User: A phenylalanine on the last helix of this target, a winged helix-turn-helix transcriptional regulator from unclassified Euryarchaeota, meets two helices of a 63-residue minibinder.

Target: MRILERHILLLKTVRKEEPIGIIRLSELLKLPEHKVRYSLRILQQDGIIDPTPEGAVTTPKVREFLAELTESLEHFSTAVSTLRETLK

Starting binder: MTREEIIAAIARGMSFPGRLIFEDLVARLQSADDEDQEDIRLQMSVLADQESEEPRRLWESLQ

Backbone model:
Amino acid sequence: MRILERHILLLKTVRKEEPIGIIRLSELLKLPEHKVRYSLRILQQDGIIDPTPEGAVTTPKVREFLAELTESLEHFSTAVSTLRETLK
Amino acid sequence: MTREEIIAAIARGMSFPGRLIFEDLVARLQSADDEDQEDIRLQMSVLADQESEEPRRLWESLQ
């Protein structure tokens, strides 16, 4: 599983199951705990996920972040395709 | 600056979505064979150009 895919899968799972902890996320996603912890840390640093005594929860920034990521991926995919056509 | 310091500076200059995409490309580059590395570098160039002037400038300095 690619790192980006892991971040998104984890975020969607927290949104669905919140509040949720590392052990349960590791079980649900079938991922090692250290990978779950890393993805949570990255998403927490940018305010997408917050820790609570009951576990990780999403913040209101999730919707904006997912929209921005989708737009970035679409633009990136188009730009890569365009450049590849010039190499033919 | 070292190559690793420049890569970190490129990431810091990106939007958060761009930084996550770049992180993914950096990880893939490290495990790729020579043919795949060339394609991944092309993708990194496209991303740096789409983001802003500073990431693009820094990426160009590595090439």
């Amino acid at each position: 599983m690619r790192i980006l895919e892991r971040h998104i899968l984890l975020l969607k799972t927290v949104r669905k199951e919140e509040p949720i902890g590392i052990i349960r996320l590791s079980e649900l996603l079938k991922l090692p705990e250290h990978k779950v912890r890393y993805s949570l840390r990255i998403l927490q640093q940018d305010g997408i996920i917050d820790p609570t005594p009951e576990g990780a929860v999403t913040t209101p920034k999730v919707r904006e972040f997912l929209a921005e990521l989708t737009e970035s991926l679409e633009h990136f995919s188009t730009a890569v395709s365009t450049l590849r056509e010039t190499l033919k | 600056m070292t190559r690793e310091e420049i890569i970190a500076a490129i990431a810091r200059g990106m939007s958060f979505p761009g930084r996550l995409i770049f992180e993914d490309l950096v990880a893939r580059l490290q495990s790729a064979d020579d043919e795949d590395q060339e394609d991944i570098r092309l993708q990194m160039s496209v991303l740096a150009d789409q983001e802003s002037e500073e990431p693009r400038r820094l990426w160009e300095s590595l090439q």

Reply: That is target Phe76, part of a hydrophobic surface bordered by the charged Arg2, Asp46 and Arg84. Every structure here is a computed model, and every outcome is a prediction rather than a measurement.

User: What about a binder candidate with isoleucine in place of Leu25, serine in place of Asp39 and glutamate in place of Gln50? On the target, the leucine grazes Phe76, the aspartate pairs with Arg84, and the glutamine hydrogen-bonds to the backbone of Ser72 and Phe76.

Reply: Predicted binding is far weaker. No reliable complex emerges, so the cause is unclear.

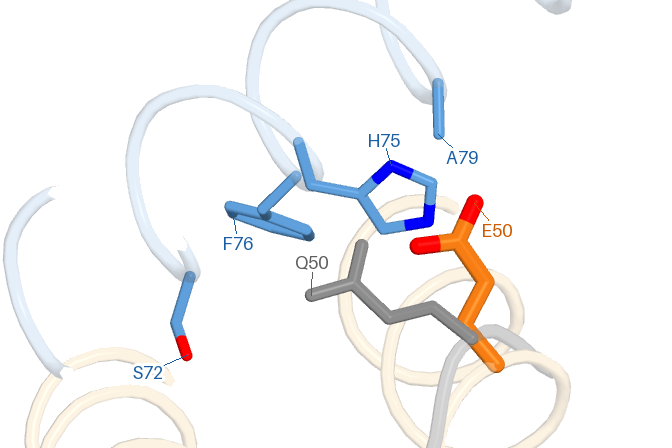
Glutamate in place of Gln50 near target Ser72 and Phe76, with the old side chain gray, the new orange and the target blue. Each close-up shows one of several predicted models, with close polar atoms joined by dashes; the text follows the consensus of the predictions, so the two can differ.

User: And alanine in place of Asp39, with aspartate in place of Leu42, which rests against target Leu83?

Reply: This is predicted to be harmful. Neither new residue keeps a steady contact, and binder Gln43 leaves target Val80. Losing both a salt bridge and nonpolar packing probably explains it.

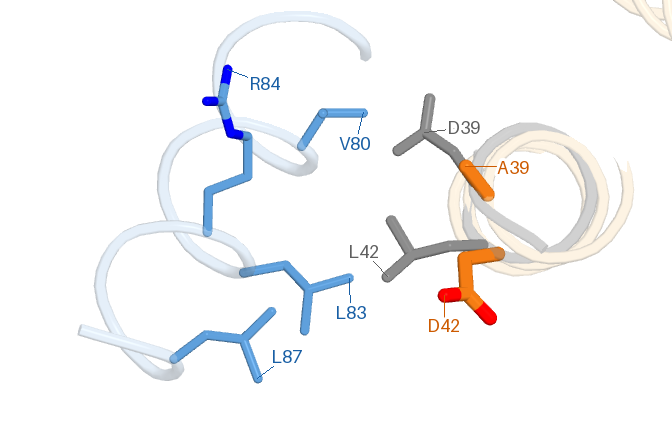
Aspartate in place of Leu42 and alanine in place of Asp39, near target Leu83 and Arg84.

User: Asparagine in place of Leu20, valine in place of Asp24 and methionine in place of Leu47? The leucines touch target Phe65 and Phe76 respectively; the aspartate pairs with target Arg2 and hydrogen-bonds to the backbone of target Ile3 and Leu4.

Reply: It is a much poorer predicted binder, with no dependable placement. Valine cannot make those polar bonds, which may contribute.

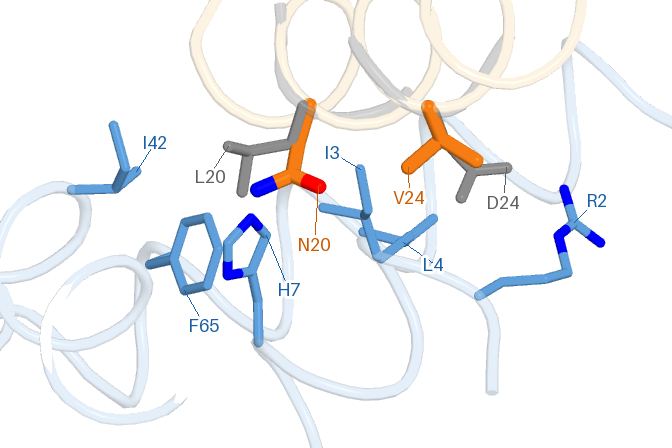
Valine in place of Asp24 and asparagine in place of Leu20, overlaid on the earlier pose near target Arg2 and Phe65.

User: Leucine in place of Phe16, aspartate in place of Arg19 and lysine in place of Leu25? The phenylalanine lies against target Ile42, Asp46 and Phe65, and the arginine pairs with that Asp46.

Reply: Predicted binding is sharply reduced, and the docking is uncertain. Repulsion between the new aspartate and target Asp46 is one possibility.

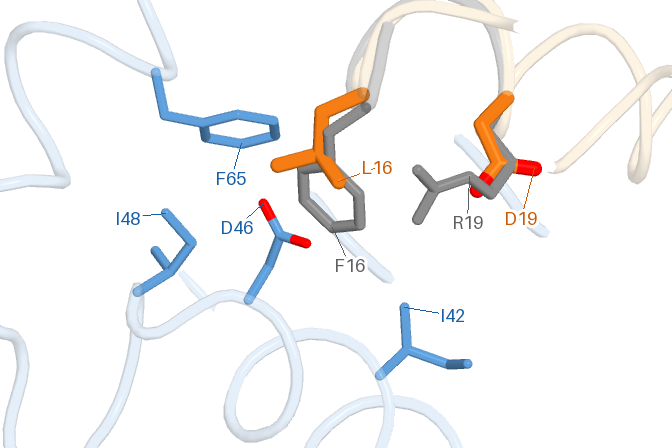
Leucine in place of Phe16 and aspartate in place of Arg19, overlaid on the earlier pose near target Asp46 and Phe65.

User: Valine in place of Phe16 and arginine in place of Leu20, both neighbors of target Phe65?

Reply: The pair is predicted to be tolerated, scarcely differing from the start, which remains the incumbent. Binder Val16 loses target Ile42, but Arg20 reaches it and takes over binder Arg19's salt bridge to target Asp46. One edit may compensate for the other.

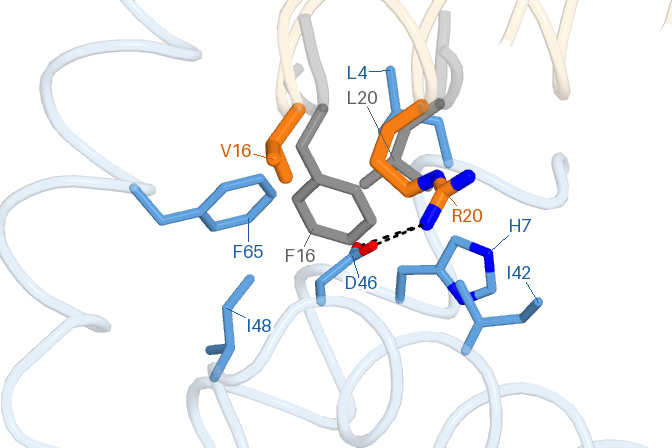
Valine in place of Phe16 and arginine in place of Leu20, near target Ile42, Asp46 and Phe65.

User: Back at the polar contacts, glutamine in place of Asp24, glutamate in place of Asp39 and threonine in place of Gln50?

Reply: These are predicted to be very damaging. Binder Glu39 keeps its salt bridge, but Gln24 loses the charge pairing with target Arg2 and the backbone bond to target Ile3. Binder Thr50 only brushes target Ala79. Either weakened site could be responsible.

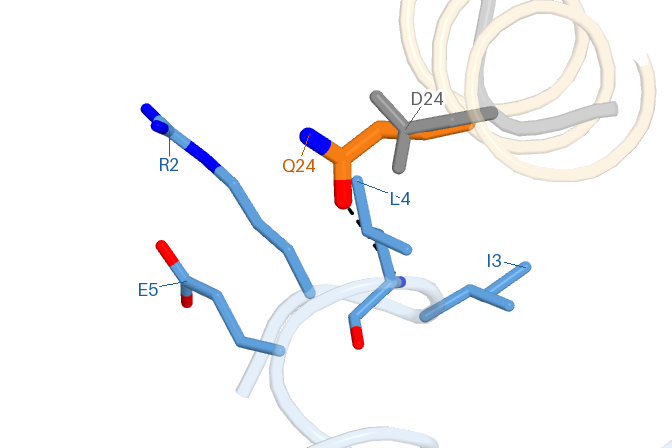
Glutamine in place of Asp24, near target Arg2, Ile3 and Leu4.

User: Methionine in place of Leu25, asparagine in place of Gln50 and isoleucine in place of Arg28, which lies against target Arg2?

Reply: Predicted binding is much weaker. Without a trustworthy complex, contacts cannot explain why.

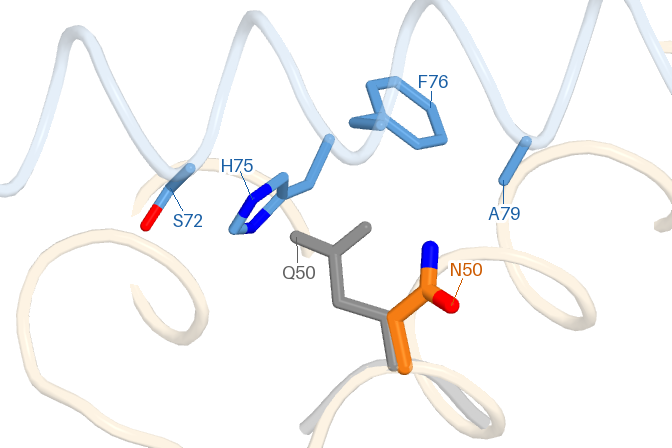
Asparagine in place of Gln50, near target Ser72 and Phe76.

User: Serine in place of Asp24, aspartate in place of Gln50 and proline in place of Glu23, which touches target Ile3 and hydrogen-bonds to target His7 and Tyr38?

Reply: This candidate is a far poorer predicted binder and finds no settled position. Proline may distort the helix, while serine lacks the charge to pair with target Arg2.

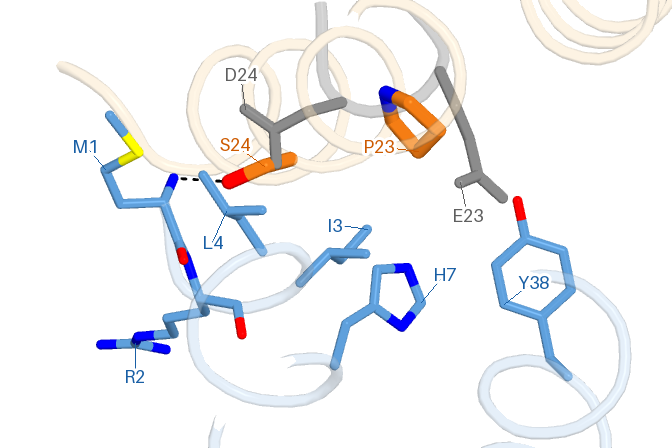
Serine in place of Asp24 and proline in place of Glu23, near target Arg2, His7 and Tyr38.

User: Arginine in place of Glu23, glycine in place of Asp39 and leucine in place of Val46, which nestles among target Phe76, Ala79 and Val80?

Reply: The combination is predicted to be very harmful, leaving the binding mode unresolved. Leucine might crowd that spot, and glycine forfeits a salt bridge.

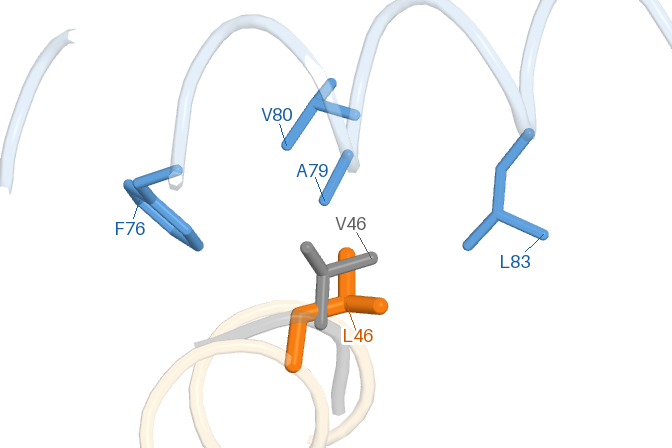
Leucine in place of Val46, near target Phe76, Ala79 and Val80.

User: Methionine in place of Leu42, beside target Leu83, and leucine in place of Gln50, beside target His75 and Phe76?

Reply: Predicted binding is stronger, making this the incumbent. Binder Met42 reaches target Arg84 as well as Leu83. Binder Leu50 gives up the backbone hydrogen bonds and lies against target Phe76 and Ala79. Nonpolar packing seems to suit this helix face, though neither edit is isolated.

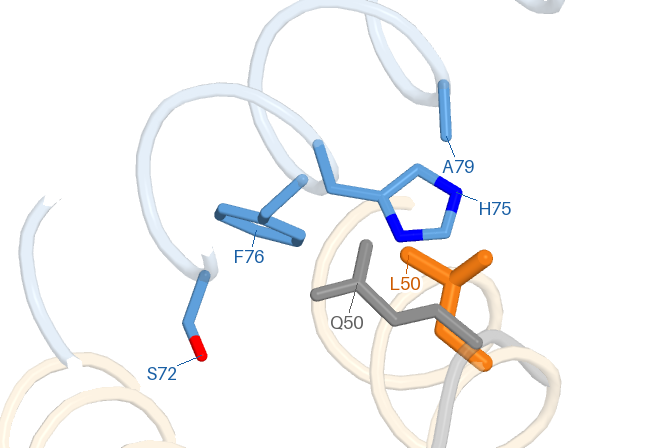
Leucine in place of Gln50, near target Phe76 and Ala79.

User: Glycine in place of Ala11, aspartate in place of Ala27, glutamine in place of Arg28 and alanine in place of Ser31? Binder Ala27 grazes target Ile3, Arg28 adjoins target Arg2, and the others lack steady contacts.

Reply: Together they are predicted to be advantageous, and all carry forward. Binder Asp27 settles against target Ile3 and Gln28 only skims target Arg2, although binder Arg19 loses its salt bridge. Relieving repulsion between neighboring arginines plausibly helps.

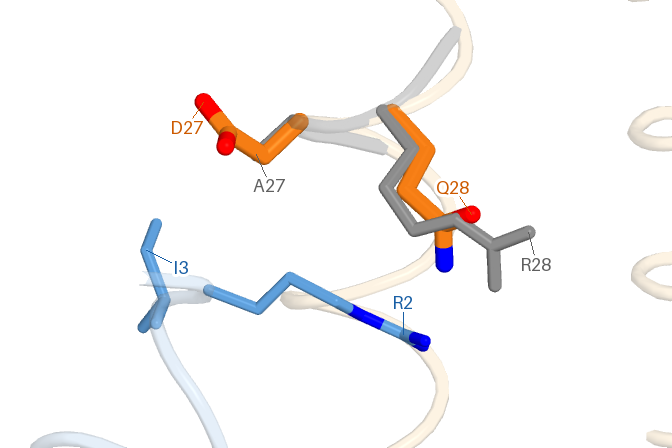
Glutamine in place of Arg28 and aspartate in place of Ala27, near target Arg2 and Ile3.

User: Methionine in place of Ile21, asparagine in place of Asp24, tyrosine in place of Leu47 and methionine in place of Leu50? The isoleucine touches target Leu69, Ser72, Leu73 and, like both leucines, Phe76.

Reply: Against the incumbent, predicted binding is greatly reduced, with no convincing arrangement. Disturbed packing around target Phe76 or the missing charge beside target Arg2 could account for it.

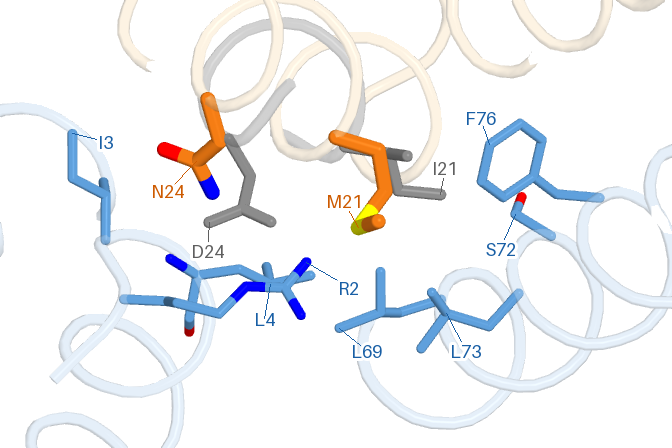
Methionine in place of Ile21 and asparagine in place of Asp24, overlaid on the earlier pose near target Arg2 and Phe76.

User: Tryptophan in place of Phe22, aspartate in place of Glu23 and glutamate in place of Asp34? Only Glu23 has steady partners, target Ile3, His7 and Tyr38.

Reply: Predicted binding is improved, and this becomes the incumbent. Binder Asp23 loses the hydrogen bonds and hardly reaches target Ile3, while Trp22 and Glu34 make no lasting contact. The contacts do not explain the gain.

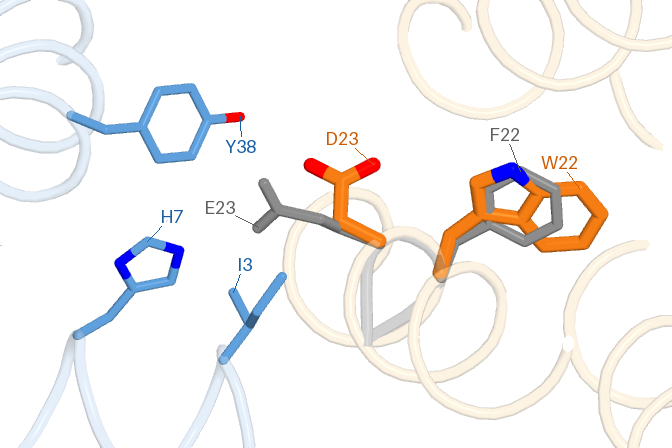
Aspartate in place of Glu23 and tryptophan in place of Phe22, with target Ile3, His7 and Tyr38.

User: Phenylalanine in place of Gln43 and leucine in place of Val46? Both old residues touch target Phe76 and Val80.

Reply: They are predicted to be severely damaging, and no credible complex forms. The extra bulk may not fit between the helices.

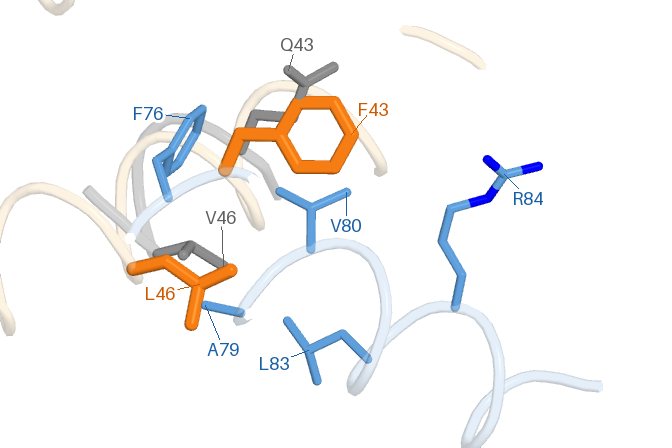
Leucine in place of Val46 and phenylalanine in place of Gln43, near target Phe76 and Val80.

User: Methionine in place of Leu20, now against target Leu4 and Phe65, and tyrosine in place of Asp27, against target Ile3?

Reply: Predicted binding is far weaker. Yet those contacts persist, binder Met20 adds target His7, and binder Arg19 regains its salt bridge. Nothing in these contacts accounts for the loss.

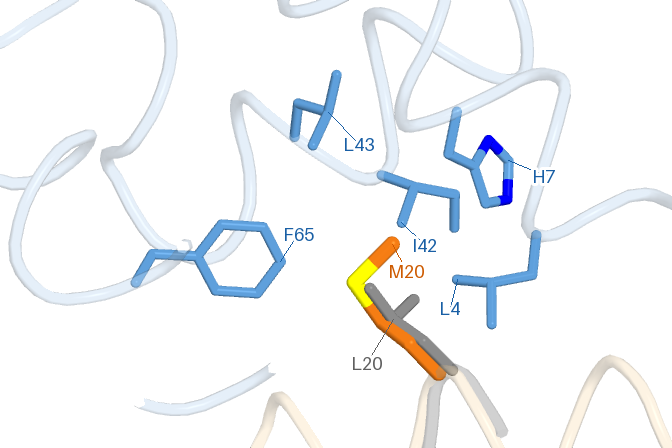
Methionine in place of Leu20, near target Leu4, His7 and Phe65.

User: Aspartate in place of Phe16, asparagine in place of Leu25, histidine in place of Asp27 and alanine in place of Leu50? On the target, the phenylalanine now covers Ile42, Asp46, Ile48 and Phe65; the others touch Phe76, Ile3 and Ala79 respectively.

Reply: The result is a much poorer predicted binder that cannot be placed reliably. Stripping hydrophobic side chains and putting an acid near target Asp46 are likely costs.

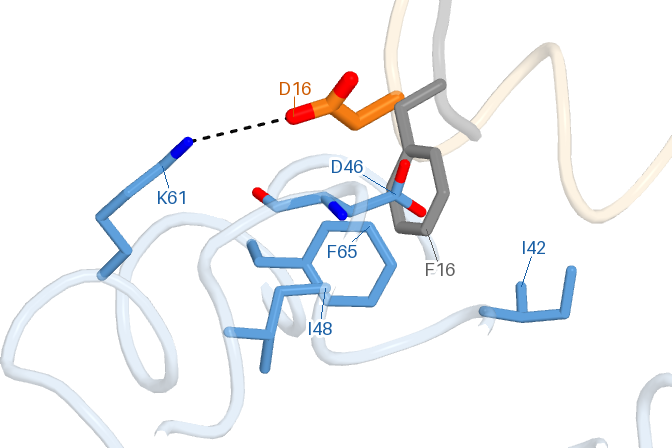
Aspartate in place of Phe16, near target Ile42, Asp46, Ile48 and Phe65.

User: Which design is best overall?

Reply: The incumbent, a far better predicted binder than the start, carries Gly11, Trp22, Asp23, Asp27, Gln28, Ala31, Glu34, Met42 and Leu50.

Its sequence: MTREEIIAAIGRGMSFPGRLIWDDLVDQLQAADEEDQEDIRMQMSVLADLESEEPRRLWESLQ

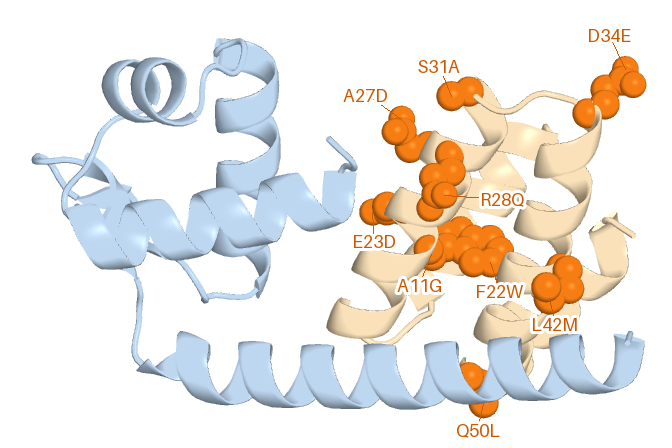
The final complex, target pale blue and binder pale orange, with side chains that differ from the start as orange spheres.

User: What does this target want from a binder?

Reply: The predictions favor closely fitted, mostly nonpolar packing. Binder Ile21, Leu25, Gln43, Val46 and Leu47 surround target Phe76, with Met42 and Leu50 extending the cover to target Leu83 and Ala79. Binder Phe16 and Leu20 cover target Phe65, although valine and arginine together are tolerated there.

At the edges, they favor aspartate at binder positions 24 and 39, facing target Arg2 and Arg84, and perhaps a neutral residue at 28. Every candidate replacing either aspartate fares worse, whereas binder Arg19's salt bridge and Glu23's hydrogen bonds appear dispensable.

They disfavor extra bulk at binder positions 43 and 46, aromatic rings at 27, acids at 16 and 42, and short or acidic side chains at 50. Since every candidate combines edits, each of these preferences remains an inference.